Biochemist: The target is a HAD hydrolase family protein from a Chloroflexota bacterium. Its sequence: MPALGWIRQVRAGGDAHGGNLAFVRPLNIFFDVDGCLVSWNLHLRPYAREVLERLQERGHHVYMWSGYGARREVADKHDLWPLLAGIMGKPIFQYRQRLHLFTDIVPDFIIDDHREIVEALGGAVIKPPQEPLARDREMVRVYRRILEYEREHRRRWA

The starting minibinder: MDIEKIHKVLKSVMREVLKENGVEDTDNLTLDLGKVEVLEEPKAAIIEDAIIKVPSQPDIAYRVLFLVFEEDDGYDIIFRIEEISADEL

Backbone model:
């Protein structure tokens, strides 16, 4: 019987490039939890799993963080642990000044529904989930923004 | 987004994926994309219910989600595949 998976990610044309590919350095990507990865009913946002899996395949380190303490129960509920490099708390004010109180990891790109932390640390603002969730496309939009970020910061290997 | 080009690329990708998973006769597969949703900012294509049939397996089909993103030298493709009964079509 064919092995039928829930998710298989490919990069069409990646293996077909002549010679060496441009290298993408690993990024530290931070996702907020409530109003970002999950709705208020703790449903995983559409395509969130697929995006997180693909970011890991691209060599990135993905983190969850929250101002409401540890949200390990979300990672447990949705089996996200294999996709995450870590989970931590986040500053809720003076973001850049207080960042070191929560982590030694330097974020390259954060995703959060609160504009202020995104402006302070860099990344993309995500719209909070709205019903019906089946029509929500924000994870696809954010993934595209991460691809654009990669393109703008791609390091060439000489 | 060039839908005809995407169709050809996705068909080629899925031929290899099914072949790697032990499905025979994949050179003759058919791919019906169904509804293609194009997002303009940032541009991407979402195909939630593409249908693949392989002539050697008339009783089943594959329902496929595709998320398609253009890159400089090709496409980044995320997919999820599910086997279904042909009666579900």
């Amino acid at each position: 019987m064919p092995a039928l998976g829930w998710i298989r990610q490919v990069r069409a044309g990646g293996d077909a490039h002549g010679g060496n590919l441009a290298f993408v350095r690993p990024l530290n990507i931070f996702f907020d939890v409530d109003g970002c990865l999950v709705s208020w009913n703790l449903h995983l946002r559409p395509y969130a799993r697929e995006v997180l899996e693909r970011l890991q395949e691209r060599g990135h380190h993905v983190y969850m963080w929250s101002g409401y303490g540890a949200r390990r129960e979300v990672a447990d509920k949705h089996d996200l642990w294999p996709l995450l490099a870590g989970i931590m708390g986040k500053p809720i004010f003076q973001y850049r000044q207080r960042l070191h109180l929560f982590t030694d990891i330097v974020p390259d790109f954060i995703i959060d529904d609160h504009r202020e932390i995104v402006e302070a640390l860099g990344g993309a603002v995500i719209k909070p989930p709205q019903e019906p969730l089946a029509r929500d496309r924000e994870m696809v939009r954010v993934y595209r923004r991460i691809l654009e970020y990669e393109r703008e910061h791609r390091r060439r290997w000489a | 987004m060039d839908i005809e080009k995407i169709h050809k690329v996705l068909k080629s990708v899925m031929r290899e994926v099914l072949k790697e998973n032990g499905v025979e006769d994949t050179d003759n597969l058919t791919l019906d994309l169904g509804k293609v949703e194009v997002l303009e900012e940032p541009k991407a294509a979402i195909i939630e219910d593409a249908i693949i049939k392989v002539p050697s397996q008339p009783d089943i089909a594959y329902r496929v989600l595709f998320l398609v993103f253009e890159e400089d030298d090709g496409y980044d493709i995320i997919f999820r595949i599910e086997e279904i009964s042909a009666d579900e079509l």

Where does it sit?

Structural biologist: Against the target's N-terminal strand and neighbouring helices, an arginine-rich surface. All structures and binding effects here are computed, not measured. Mutated residues are the binder's, and the partners I name are the target's.

Biochemist: The first design combines Leu67Thr and Phe79Tyr. Leu67 packs against Tyr47 and Val140, while Phe79 touches Arg8 and Val10. What happens to complex formation?

Structural biologist: It is predicted to be disfavoured, with no reliable pose. Threonine may cover that hydrophobic patch poorly, but neither mutation is isolated.

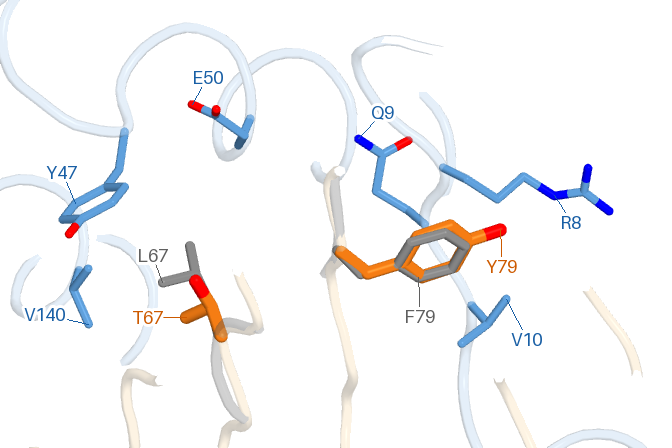
Leu67Thr and Phe79Tyr overlaid near target Tyr47, Val140 and Arg8, with old side chains gray, new ones orange and target residues blue. Dashes in these pictures mark polar contacts in a single prediction; the text counts only contacts that most of the models share.

Biochemist: Arg80 touches Ile7 and forms a salt bridge with Glu50. How would binding shift with Arg80Ile?

Structural biologist: It would likely weaken sharply. No convincing complex emerges, perhaps because isoleucine cannot pair with Glu50.

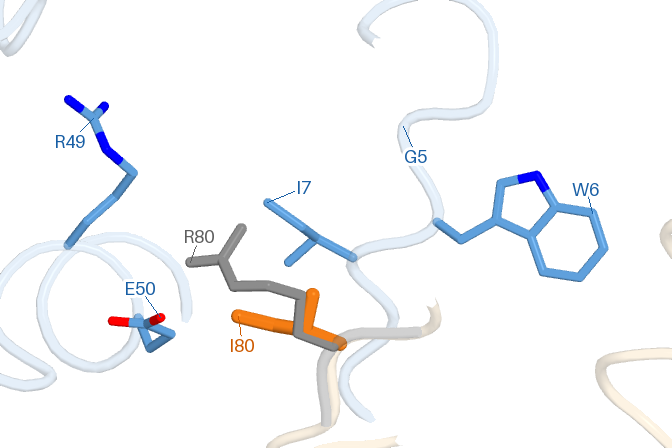
Arg80Ile beside target Ile7 and Glu50.

Biochemist: Now Lys5Glu with Phe79Tyr. Lys5 has no stable partner, and Phe79 hydrogen-bonds to Arg8 through the backbone. How would you classify the effect?

Structural biologist: Enhancing, by prediction, making this the best design so far. Glu5 forms a salt bridge with Arg11. The pose shifts and the strands pair differently: Tyr79 bonds to Gly5's backbone and packs against Gly5 and Trp6. Charge matching and aromatic packing could both contribute.

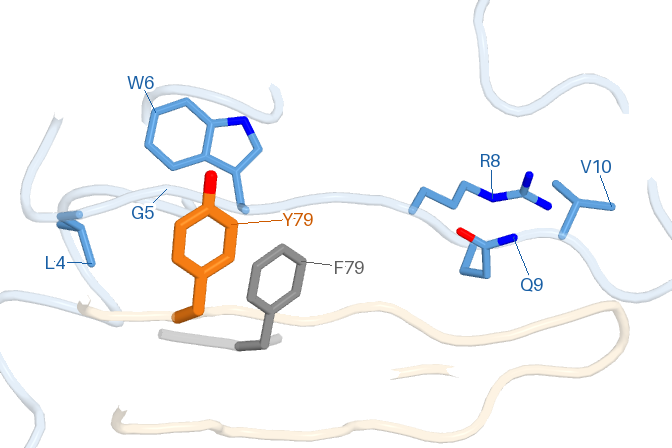
Phe79Tyr with target Gly5, Trp6, Arg8 and Val10.

Biochemist: Keeping both, consider Asp73Glu and Ile78Gly. Asp73 pairs with Arg8 and Arg11's backbone, and Ile78 rests on Arg54 and Tyr143. Does the complex benefit?

Structural biologist: It is predicted to be strongly disfavoured, without a dependable pose. Glycine removes packing and may loosen the strand, though Glu73 could share the blame.

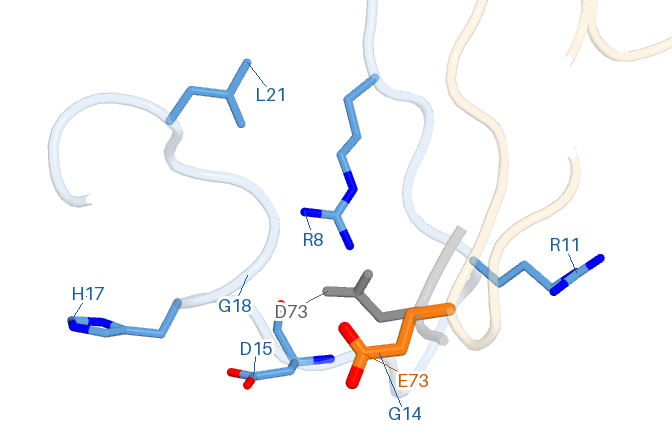
Asp73Glu near target Arg8 and Arg11.

Biochemist: How would binding respond to Leu65Ser and Tyr79Leu? Leu65 contacts Tyr47 and Glu50, and Tyr79 lies against Gly5 and Trp6.

Structural biologist: It would likely weaken. Ser65 has no lasting contact, and Leu79 pairs with Arg8 instead. Both smaller side chains plausibly sacrifice packing.

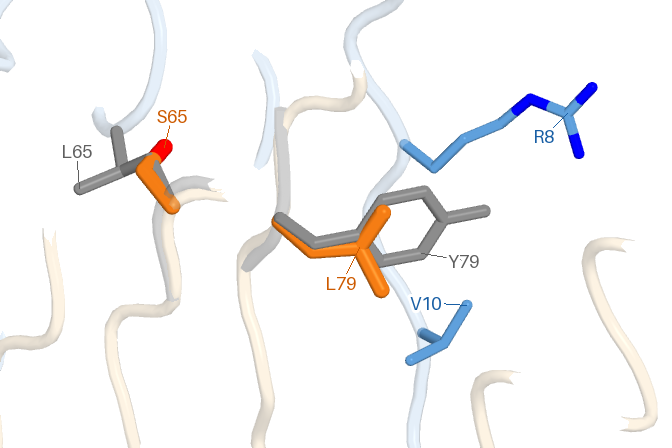
Leu65Ser and Tyr79Leu, overlaid on the new pose, with target Arg8 and Val10.

Biochemist: Leu67Arg and Tyr79Glu replace the residues covering Tyr47, Val140 and Trp6. Enhancing, neutral or detrimental?

Structural biologist: Severely detrimental in the prediction, with no trustworthy pose. Either charge may be poorly suited to those nonpolar contacts.

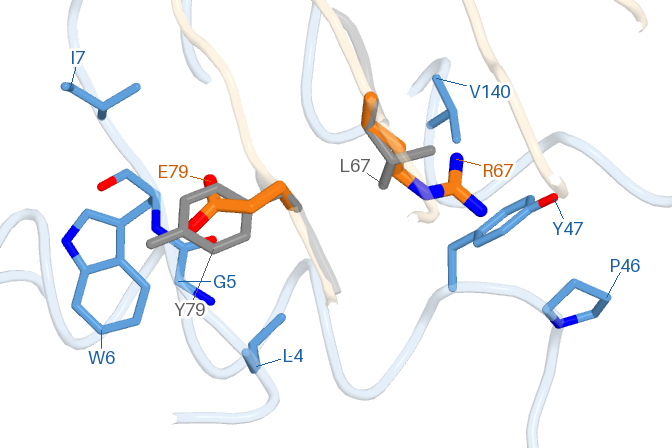
Leu67Arg and Tyr79Glu overlaid near target Trp6, Tyr47 and Val140.

Biochemist: Glu41 makes a backbone hydrogen bond to Arg141. What does Glu41Tyr do to complex formation?

Structural biologist: It is predicted to leave it about the same, and isn't kept. Tyr41 finds no regular partner, suggesting this loop position contributes little.

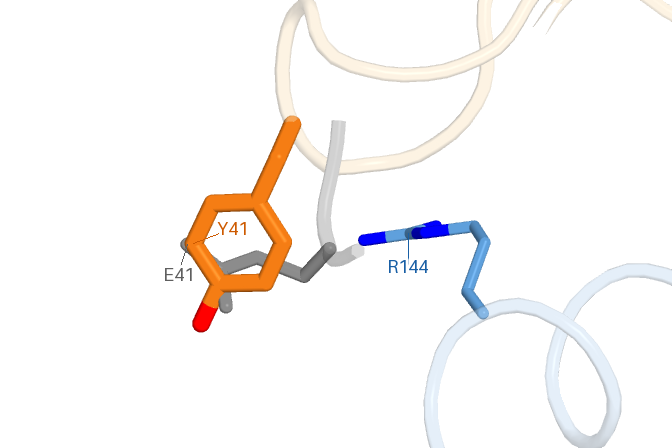
Glu41Tyr, overlaid on the new pose, near target Arg144.

Biochemist: How would binding shift with Leu67Glu alone, at the Tyr47 and Val140 contact?

Structural biologist: It would likely weaken greatly, and no credible pose appears. Burying a carboxylate there, near Glu50, is probably costly.

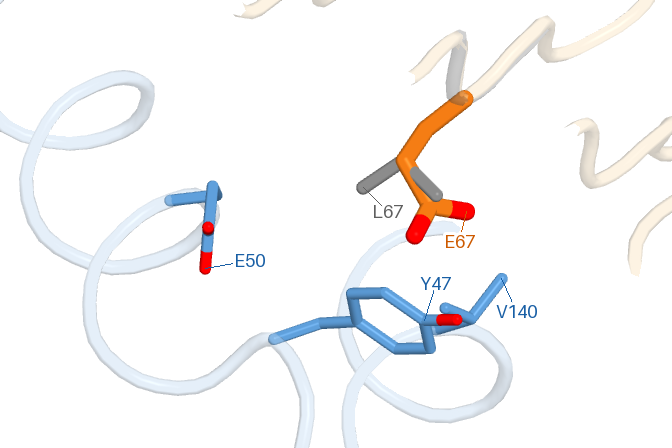
Leu67Glu overlaid near target Tyr47, Glu50 and Val140.

Biochemist: In the best design so far, Arg80 touches Ala3 and Leu4 and pairs with Glu50. How does Arg80Ile classify here?

Structural biologist: Strongly detrimental, as modelled, again with no reliable pose. The salt bridge seems important in both strand arrangements.

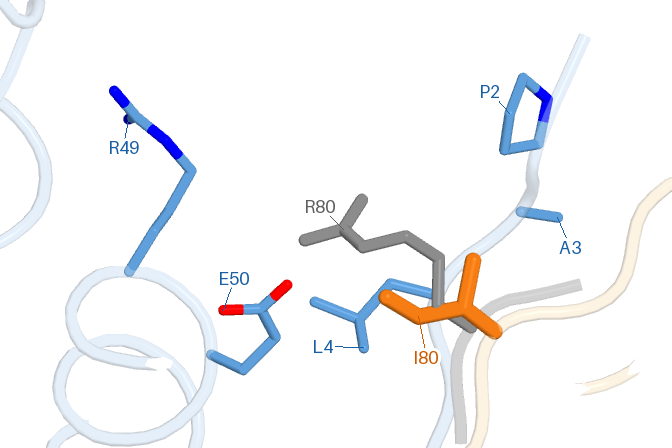
Arg80Ile beside target Ala3, Leu4 and Glu50.

Biochemist: Take Glu71Asp with Arg80Lys. Glu71 has a backbone hydrogen bond to Arg11, and Arg80 has those same partners. What is the outlook for the complex?

Structural biologist: Formation is predicted to be disfavoured. Asp71 pairs with Arg151. Lys80 keeps the Glu50 bridge but loses the packing, so charge alone may not suffice, although Asp71 could also be responsible.

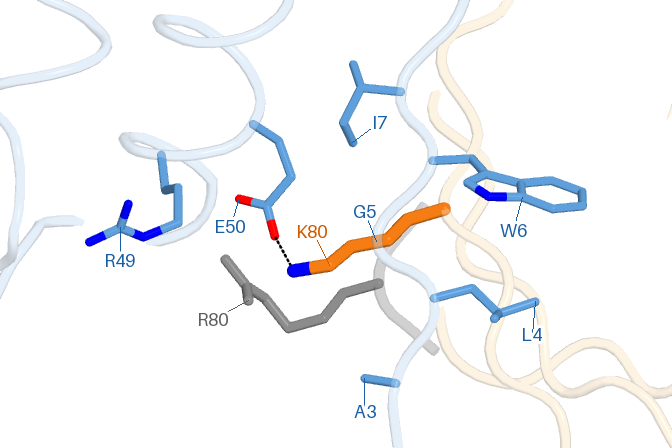
Arg80Lys near target Ala3, Leu4 and Glu50.

Biochemist: How would binding change with Leu67Asp and Tyr75Glu? Leu67 covers Tyr47 and Val140, and Tyr75 pairs with Gln9 through the backbone.

Structural biologist: It would likely weaken markedly, with no settled pose. That echoes Leu67Glu, but Glu75's share is unknown.

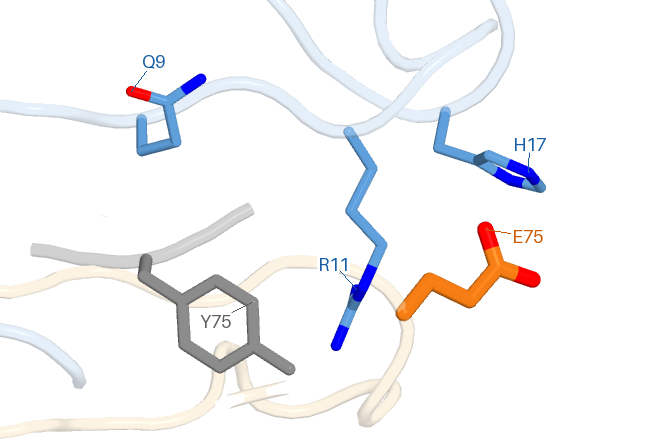
Tyr75Glu overlaid near target Gln9 and Arg11.

Biochemist: Glu5Gln and Asp73Gln alter the acids paired with Arg11 and Arg8, respectively. Which category?

Structural biologist: Roughly neutral, by prediction, so neither is kept. The pose shifts and neither glutamine holds a contact. Those salt bridges appear dispensable, perhaps because they are exposed to water.

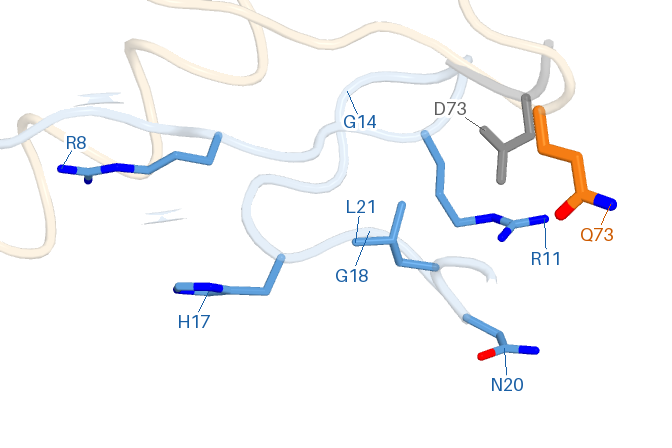
Asp73Gln near target Arg8 and Arg11.

Biochemist: Ile46 nestles against Tyr47, Arg137 and Val140, and Tyr75 bonds to Gln9. What do Ile46Phe and Tyr75His mean for complex formation?

Structural biologist: It is predicted to be heavily disfavoured, with no convincing pose. Phenylalanine may crowd the patch or histidine unsettle the strand; the two can't be separated.

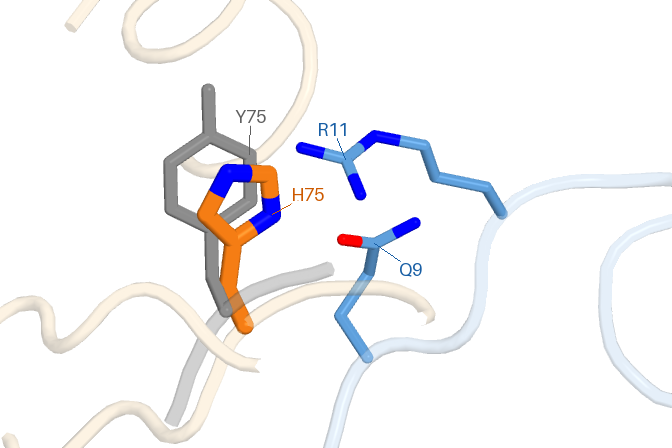
Tyr75His beside target Gln9 and Arg11.

Biochemist: Pro42, in a loop, leans on Arg141 and Arg144. How would binding shift with Pro42Asp?

Structural biologist: It would probably strengthen greatly, giving a new best design so far. Asp42 retains both contacts and adds a backbone hydrogen bond to Arg144. An acid plausibly suits these arginines, and replacing proline may let the loop adjust. No salt bridge appears, though, and some other contacts vanish, so the size of the gain isn't fully explained.

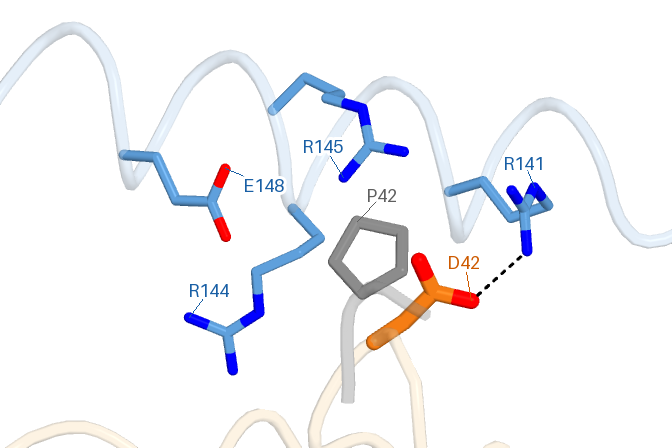
Pro42Asp with target Arg141 and Arg144.

Biochemist: With Asp42 carried forward, classify Ala44Lys. Ala44 only grazes Val140.

Structural biologist: Predicted to be highly detrimental. Lys44 presses against Arg144, and the binder's Asp42 and Lys43 lose their backbone bonds to that arginine. Asp42 gains a salt bridge with it, but repulsion and crowding apparently prevail.

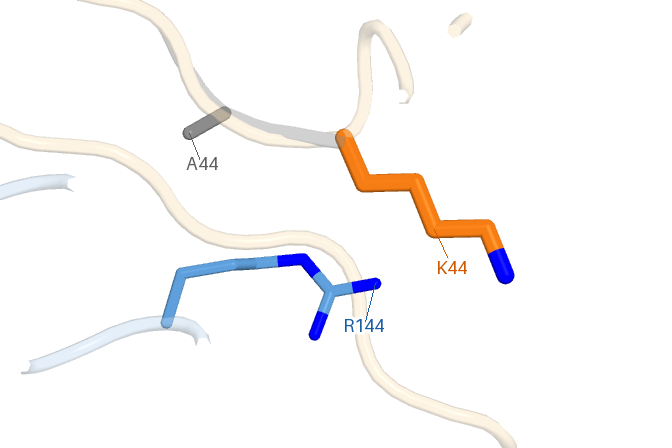
Ala44Lys, overlaid on the new pose, beside target Arg144.

Biochemist: Phe69 sits among Val140, Tyr143, Arg144 and Leu147, while Arg80 touches Leu4 and pairs with Glu50. How does the complex fare with Phe69Lys and Arg80Glu?

Structural biologist: It is predicted to be strongly disfavoured, with no dependable pose. Lysine would enter a largely hydrophobic pocket and glutamate would face Glu50; either could be enough.

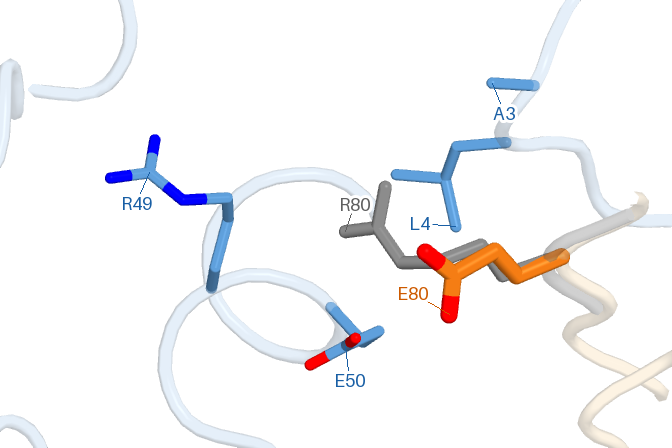
Arg80Glu overlaid near target Leu4 and Glu50.

Biochemist: Which design is best overall?

Structural biologist: The one carrying Lys5Glu, Pro42Asp and Phe79Tyr, predicted to bind far better than the start, with a confidently modelled interface: MDIEEIHKVLKSVMREVLKENGVEDTDNLTLDLGKVEVLEEDKAAIIEDAIIKVPSQPDIAYRVLFLVFEEDDGYDIIYRIEEISADEL

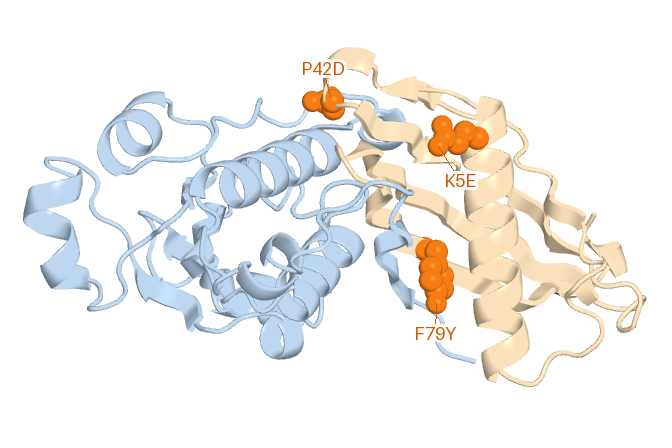
The final complex, target pale blue and binder pale orange, with changed side chains as orange spheres.

Biochemist: So what does this target want?

Structural biologist: The predictions favour a binder strand, Tyr75 to Ile81, paired with the target's N-terminal strand, with hydrophobic packing alongside. Binder Ile46, Leu65 and Leu67 cover target Tyr47, while binder Phe69 and Ile78 meet target Tyr143. Of these, only Leu67 is tested alone, and Tyr79's apparent advantage is likewise never isolated.

On the binder, they also favour arginine at 80, facing target Glu50, and aspartate at 42, beside target Arg141 and Arg144. Glu5, Glu41 and Asp73 look more forgiving. The changes to avoid are charged or polar replacements in the hydrophobic patch, loss of the positive charge at 80, and a lysine at 44 crowding target Arg144.